Substitutions in a minibinder against an esterase

Target esterase: MQVVQKFLWNDRFVTVAMPVGYDEQNPKPFKTVIVQDGDYIFNKLIEDKPRNIMYVGIEPVDRNREYTPWEEKVDQAHYAGNANQYLDMLEFELIPFLKEHYHIFDEAEYLAIGGGSFGALVSLYALLTRPHLFGSYILMSASMWYPNFLDFIKNSKSIEYPRHIYWYVVSKTG

Starting minibinder, 77 residues: MKDYKIEKIGDVNGHPVYRATKDDGSEVYFMEMNTSDPAEIELAVELNPDIPEEEEEEIMALLMDVAAEDMEEEDEE

Here is the predicted structure of the unmutated complex.
Amino acid sequence: MQVVQKFLWNDRFVTVAMPVGYDEQNPKPFKTVIVQDGDYIFNKLIEDKPRNIMYVGIEPVDRNREYTPWEEKVDQAHYAGNANQYLDMLEFELIPFLKEHYHIFDEAEYLAIGGGSFGALVSLYALLTRPHLFGSYILMSASMWYPNFLDFIKNSKSIEYPRHIYWYVVSKTG
Amino acid sequence: MKDYKIEKIGDVNGHPVYRATKDDGSEVYFMEMNTSDPAEIELAVELNPDIPEEEEEEIMALLMDVAAEDMEEEDEE
């Protein structure tokens, strides 16, 4: 059974589900999955089987600001486009905090990021703008309709290492 | 991931697509992509479903389980 801790960090809640057998004085290698939109999946994770994986859920302060790559107005909605600042916070503040206090391993093969909708969009934006950070990506219904995002993908550079992507998809044979 | 039976059902441009079936017959589809070329991400555009409203939490947990099992296998000796 995984132990779950929830705390206020940098003005938002962070939820951590500890790896099975976690021992901060005698750590074994484990991988970490950072999930957008906070703790909505942890009930299912707790009910499933124990894993040697740390799950980290992070709530946004404002999804329309933190999960969007650049400023856009779509119909009546305004998106501030602060994903670069949000991902800087993950890379230079959250991950170092987790390394210091939870002893995570921060090489790309040990780190995954994921989410749904705009949470998947910002996770995908991390792949496109800082591919060195996360080795694996878990994407549900990514908001790739975001203005100019497909063009951004086309202009993105090839990456040095292959990255693993898990996409929720529709059946083409259904 | 004892609750799902996972079967490969095809490929899209060399990327395997799987079907995960629960005991009650419900099905979730996912694609695994291992790529160094971000342009391949466009392949997922035509496969990108609407948000699975009341099932979102369960489907995300399944995807995390799939990724976690792959990641755990890399740690085994």

The binder's third strand pairs with the target strand running through R163, I165, W167 and V169. Its first helix lies near target L124, M144 and I153, a loop passes S141, and its second helix crosses M140, I138 and Y166 toward K31. Nothing here is measured: all structures and effects on binding are a model's predictions. Each round modifies the incumbent, the best design so far. Substituted residues are the binder's, and the partners they contact are the target's.

Round 1 makes S36W/M60V. Loop residue S36 pairs its backbone with I159, and M60, in the second helix, touches target I41, G115 and M140. The design is predicted to bind worse. W36 reaches L124, L127, L128 and I153, but V60 loses G115 and binder T35 loses its backbone bond to R163. The tryptophan may displace its neighbours, or valine may be too short.

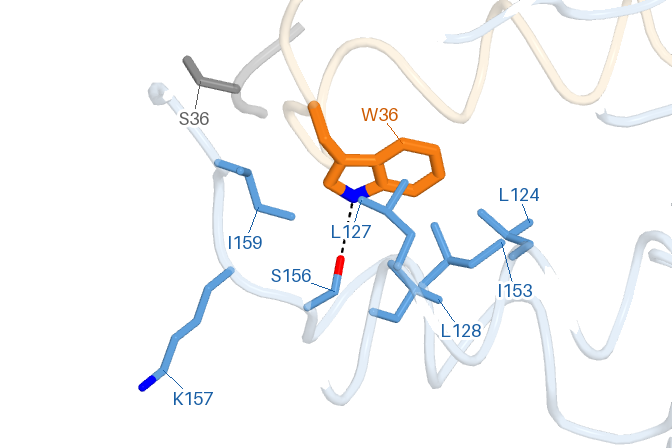
S36W near target L124, L127, L128 and I159, with the old side chain gray, the new one orange and target residues blue. Here and below, any dashes link polar atoms that lie close in one sampled model; a bond that most other predictions lack is treated as absent in the text.

Round 2 tries E42Q/E74L. E42, in the first helix, rests against K154, while E74, near the C-terminus, forms a salt bridge with K31. The modelled interface is essentially unchanged, so the incumbent stays. Q42 adds I153 and L74 only grazes Y166, suggesting that neither acid is essential.

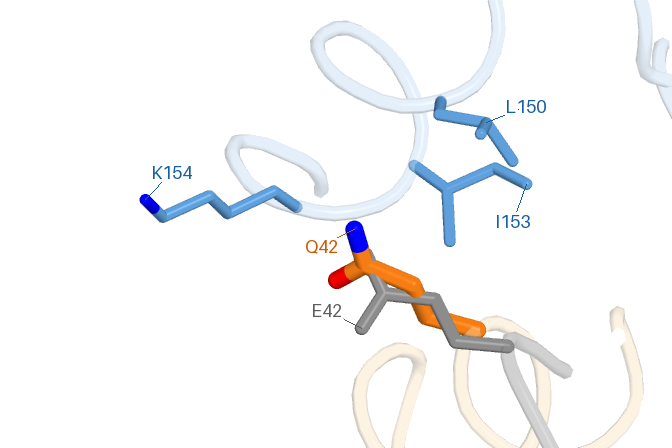
E42Q beside target L150, I153 and K154.

Round 3 combines E32K/E74L. Strand residue E32 lies against Y166, and E74 still pairs with K31. These substitutions are predicted to stabilize the complex, and both enter the incumbent. K32 keeps Y166, and L74 now settles against Y110. Leucine suits an aromatic neighbour, and lysine may ease repulsion in this acidic binder, though neither is tested alone.

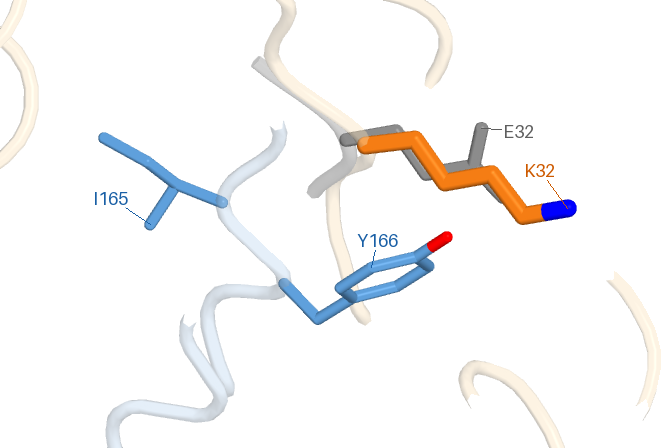
E32K beside target I165 and Y166.

Round 4 introduces S26T/V45S. Strand residue S26 has no lasting partner, and V45, in the first helix, touches M144 and L150. The modelled interface improves, and both are carried forward. T26 hydrogen-bonds to the G174 backbone, while S45 keeps only M144. New backbone bonds join binder E27 to K172, Y29 to V170 and L47 to W167. The longer strand pairing plausibly outweighs the lost nonpolar contact.

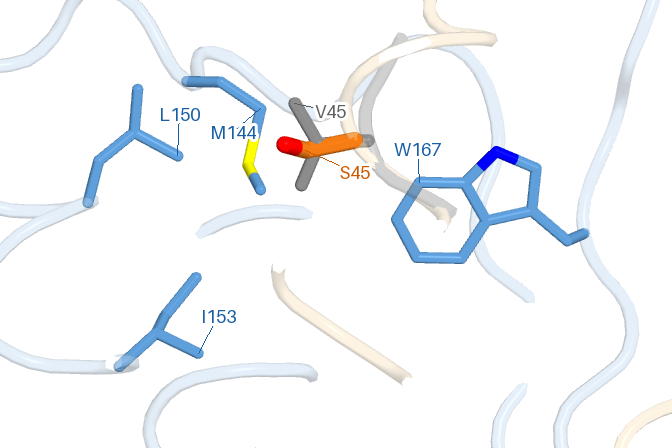
V45S among target M144, L150, I153 and W167.

Round 5 tests M33F/N48Y. Strand residue M33 packs against I165 and W167, while loop residue N48 touches S141 and hydrogen-bonds to the A142 backbone. The pair is predicted to destabilize the complex. F33 loses W167, Y48 trades both partners for V169, and binder L47 loses its bond to W167. Rigid rings may fit poorly where a flexible chain and a small amide sit.

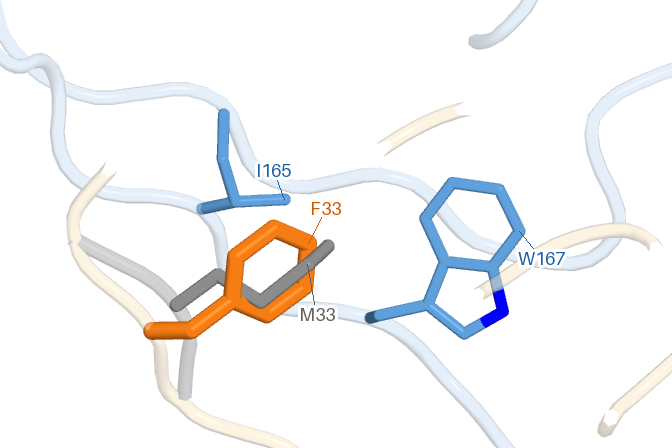
M33F next to target I165 and W167.

Round 6 makes S45V/P49I. S45 touches M144, and loop residue P49 lies on Y168 and V169, its backbone bonded to S141. Predicted binding is worse. V45 regains L150 and I49 shifts to V170, but binder L47 loses its W167 bond and I51 leaves G116. Proline may be needed to shape this loop, although restoring valine could also contribute.

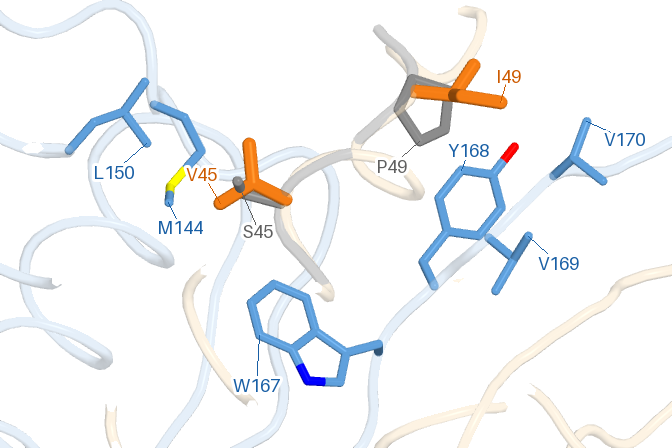
P49I and S45V with target M144, L150, W167, Y168, V169 and V170.

Round 7 brings E27D/P52D. Strand residue E27 both packs against and backbone-pairs with K172, and loop residue P52 rests on M140 and Y168. The modelled interface deteriorates. D27 keeps only the backbone bond, and D52 finds no stable partner. Aspartate is probably a poor match for the nonpolar patch that proline covers.

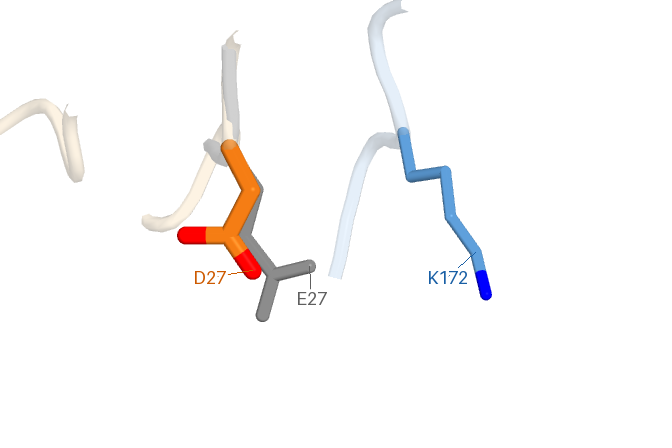
E27D beside target K172.

Round 8 tries I51V/E56R. Loop residue I51 contacts G116 and S141, and E56, in the second helix, touches Y40. Predicted binding barely changes, and neither is kept. V51 retains the backbone bond to S141 and moves onto M140 and Y168, which binder P52 vacates, while R56 also reaches M140. The patch stays covered, which may explain the tolerance.

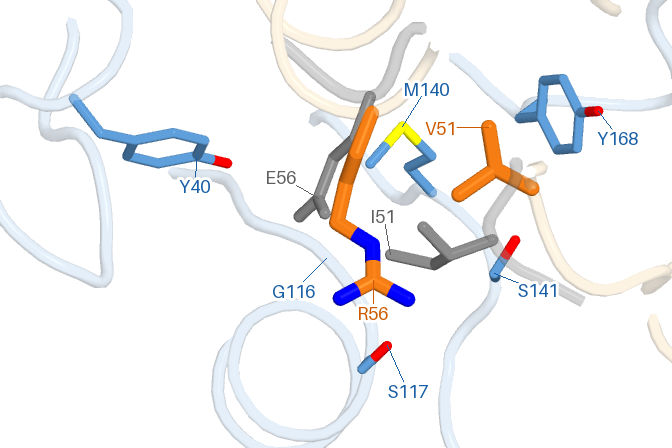
I51V and E56R near target Y40, G116, M140, S141 and Y168.

Round 9 pairs two second-helix substitutions, E55L/D70F. E55 touches T173, and D70 packs against Y166 and hydrogen-bonds to it. The design is predicted to bind worse. Both replacements keep their partners, but phenylalanine cannot make the hydrogen bond. That loss is a likely cost, as is binder I51 slipping off G116.

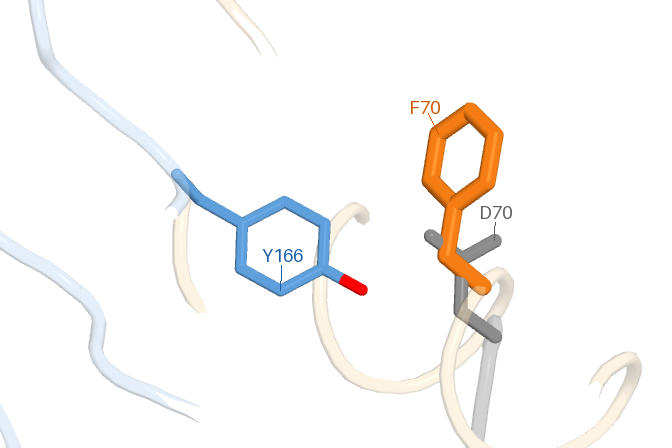
D70F beside target Y166.

Round 10 introduces T35I/M64F. Strand residue T35 backbone-pairs with R163, while M64, in the second helix, sits among target V35, I41, G114 and I138. The complex is predicted to be less stable. I35 adds I165, and F64 gains target V33 and L45 but loses target I41. Binder S36 and I51 also lose packing, so the added bulk may shift the binder.

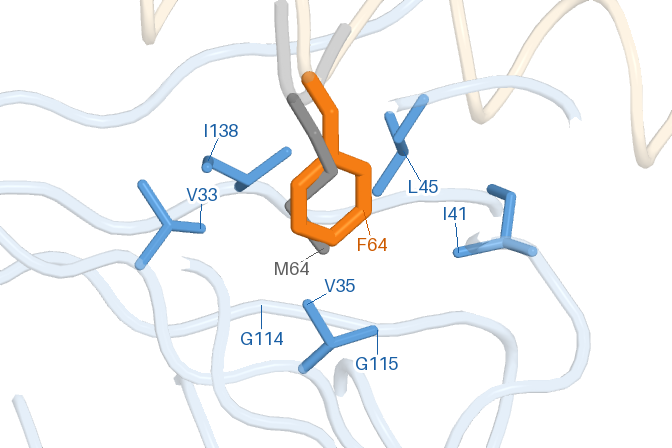
M64F among target V33, V35, I41, L45, G114 and I138.

Round 11 makes P52W/M71T. P52 covers M140 and Y168, and M71, late in the second helix, contacts K31, Y110, L111 and A112. The modelled interface deteriorates. W52 touches only G116, and T71 has no consistent partner. Threonine seems too short to stand in for methionine, though the uncovered patch at position 52 may matter too.

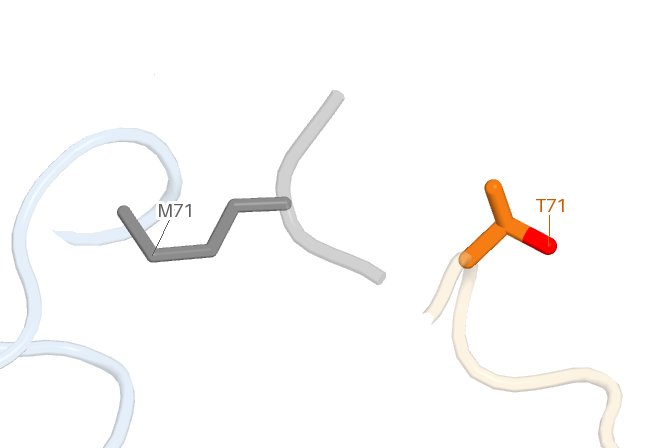
M71T, with the old binder laid onto the new pose and no target residue close enough to draw.

Round 12 tests M33N/P38L. M33 lies on I165 and W167, and P38, early in the first helix, fits against I153, S156, K157 and S158. This design is predicted to bind far worse. N33 keeps its backbone bond but none of the packing, and L38 touches only S156 and I159. A polar amide on a nonpolar surface and a reshaped helix start could both be responsible.

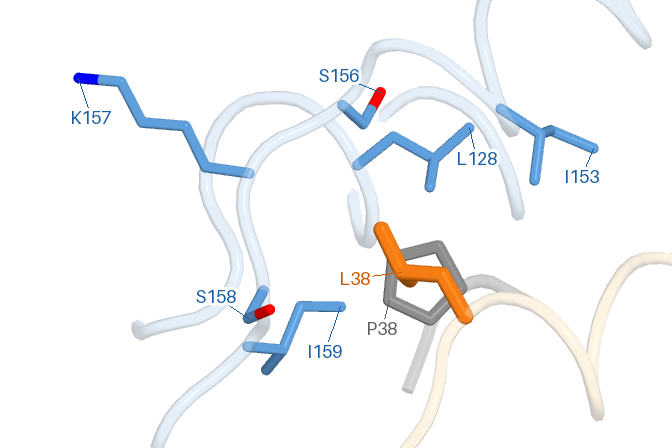
P38L near target I153, S156, K157, S158 and I159.

Round 13 tries K2Q/D65N. N-terminal K2 bonds through its backbone to D48, and D65, in the second helix, forms a salt bridge with R51 close to the like-charged D48. The modelled interface is about as good as before, and the incumbent stands. Q2 adds a bond to the E47 backbone, while N65 hydrogen-bonds to R51 and Y55. These bonds and the relieved repulsion may offset the lost salt bridge.

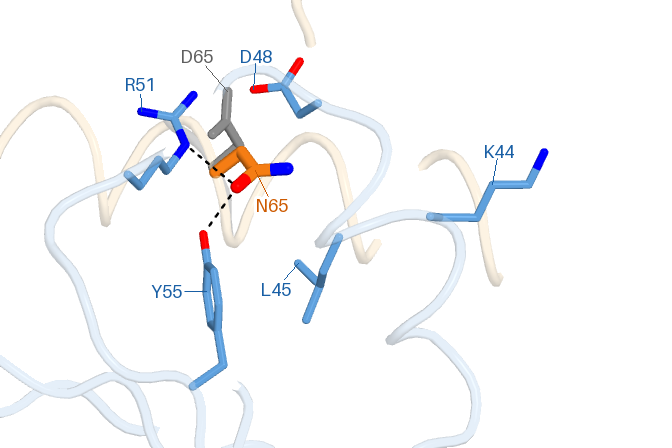
D65N near target D48, R51 and Y55.

Round 14 combines S45M/P52Y. S45 touches M144, and P52 sits on M140 and Y168. The substitutions are predicted to destabilize the complex. M45 adds L150 and W167, and Y52 hydrogen-bonds to the backbones of G116, S117 and M140. However, Y52 leaves Y168, and binder L47 loses its W167 bond. As with aspartate and tryptophan at 52, the loop may suffer without proline.

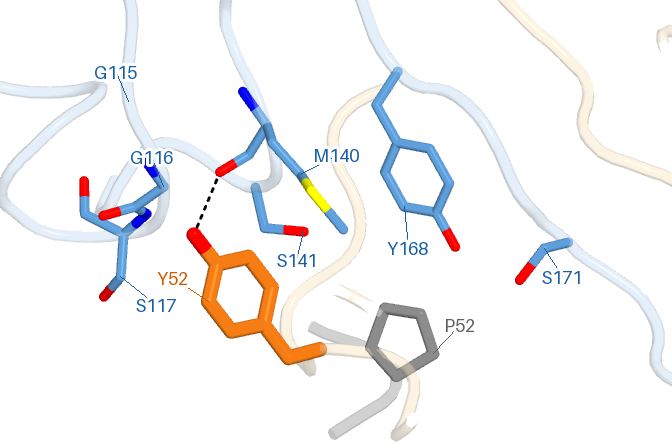
P52Y among target G116, S117, M140, S141 and Y168.

Round 15 makes I41G/L47I. Binder I41, in the first helix, packs against L124, I153 and I165, and loop residue L47 bonds through its backbone to W167. The modelled interface deteriorates sharply. G41 and I47 only brush the target, and binder P38 slides off I153, S156 and K157. Glycine probably leaves a cavity and loosens the helix, while the branched isoleucine may distort the loop.

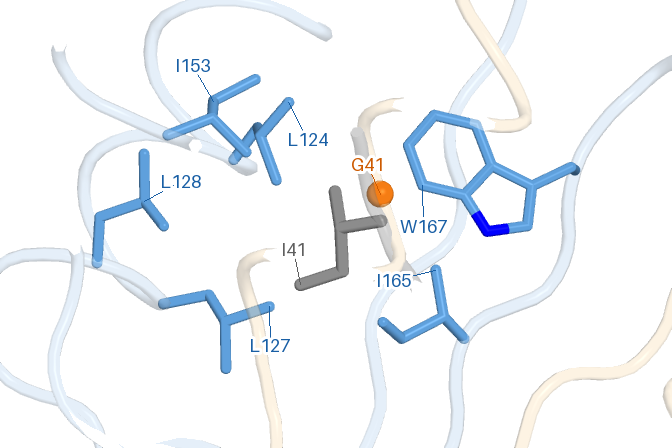
I41G near target L124, I153, I165 and W167.

Round 16 introduces I59V/M60F in the second helix. I59 touches M140 and Y168, and M60 contacts target I41, G115 and M140. Predicted binding worsens. V59 keeps both partners and F60 adds target V35, G114 and I138, but binder I51 and P52 lose packing. Since the valine design also fares worse, methionine may have the best size and flexibility here, though both trials carry a second substitution.

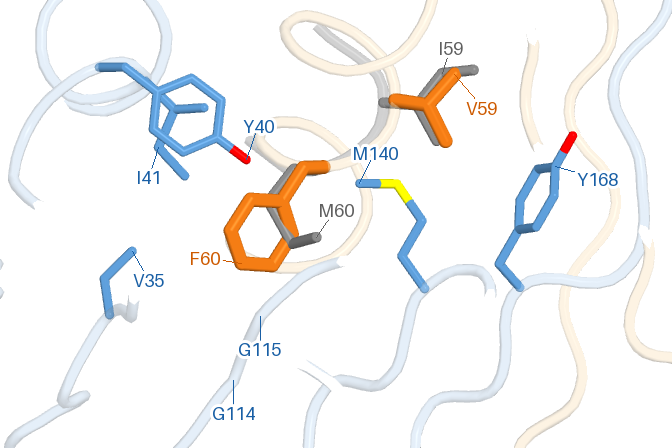
M60F and I59V with target V35, I41, G114, G115, M140 and Y168.

The best design is the round 4 incumbent, carrying S26T/E32K/V45S/E74L. It has a confidently modelled interface and is predicted to bind far better than the start.

Final sequence: MKDYKIEKIGDVNGHPVYRATKDDGTEVYFMKMNTSDPAEIELASELNPDIPEEEEEEIMALLMDVAAEDMEELDEE

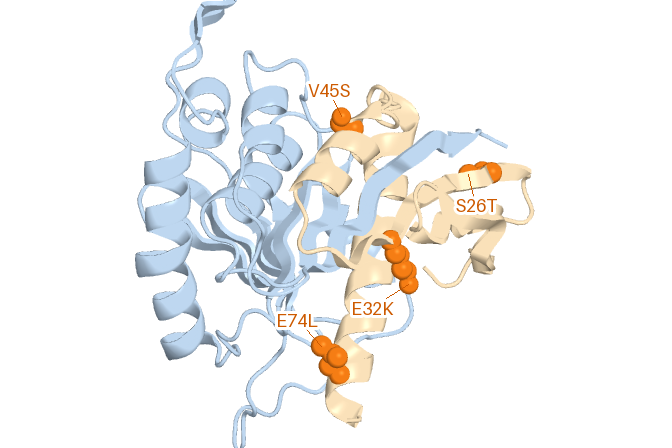
The final complex, with the target pale blue, the binder pale orange and side chains that differ from the start as orange spheres.

The predictions favor a binder that pairs its backbone along target R163 to K172 and covers the nonpolar surfaces on either side. Because substitutions come in pairs, preferences at single positions remain inferences. On the binder, the favored arrangement has methionine at 33 against I165 and W167, proline at 38, and a branched hydrophobe at 41 against L124 and I153. The binder loop does best with a small residue just before it at 45, L47 bonded to W167, N48 bonded to A142, and prolines at 49 and 52. In the second helix, the predictions favor flexible methionines at 60, 64 and 71, a hydrogen-bond acceptor at 70 for target Y166, and leucine at 74 against target Y110.

Binder positions 2, 42, 56 and 65 appear to tolerate other polar residues. The changes to avoid are stripping nonpolar side chains from 33, 41 or 71, replacing the interface prolines, and adding aromatic bulk merely to reach more of the target, since those extra contacts repeatedly come with losses elsewhere and worse predicted binding.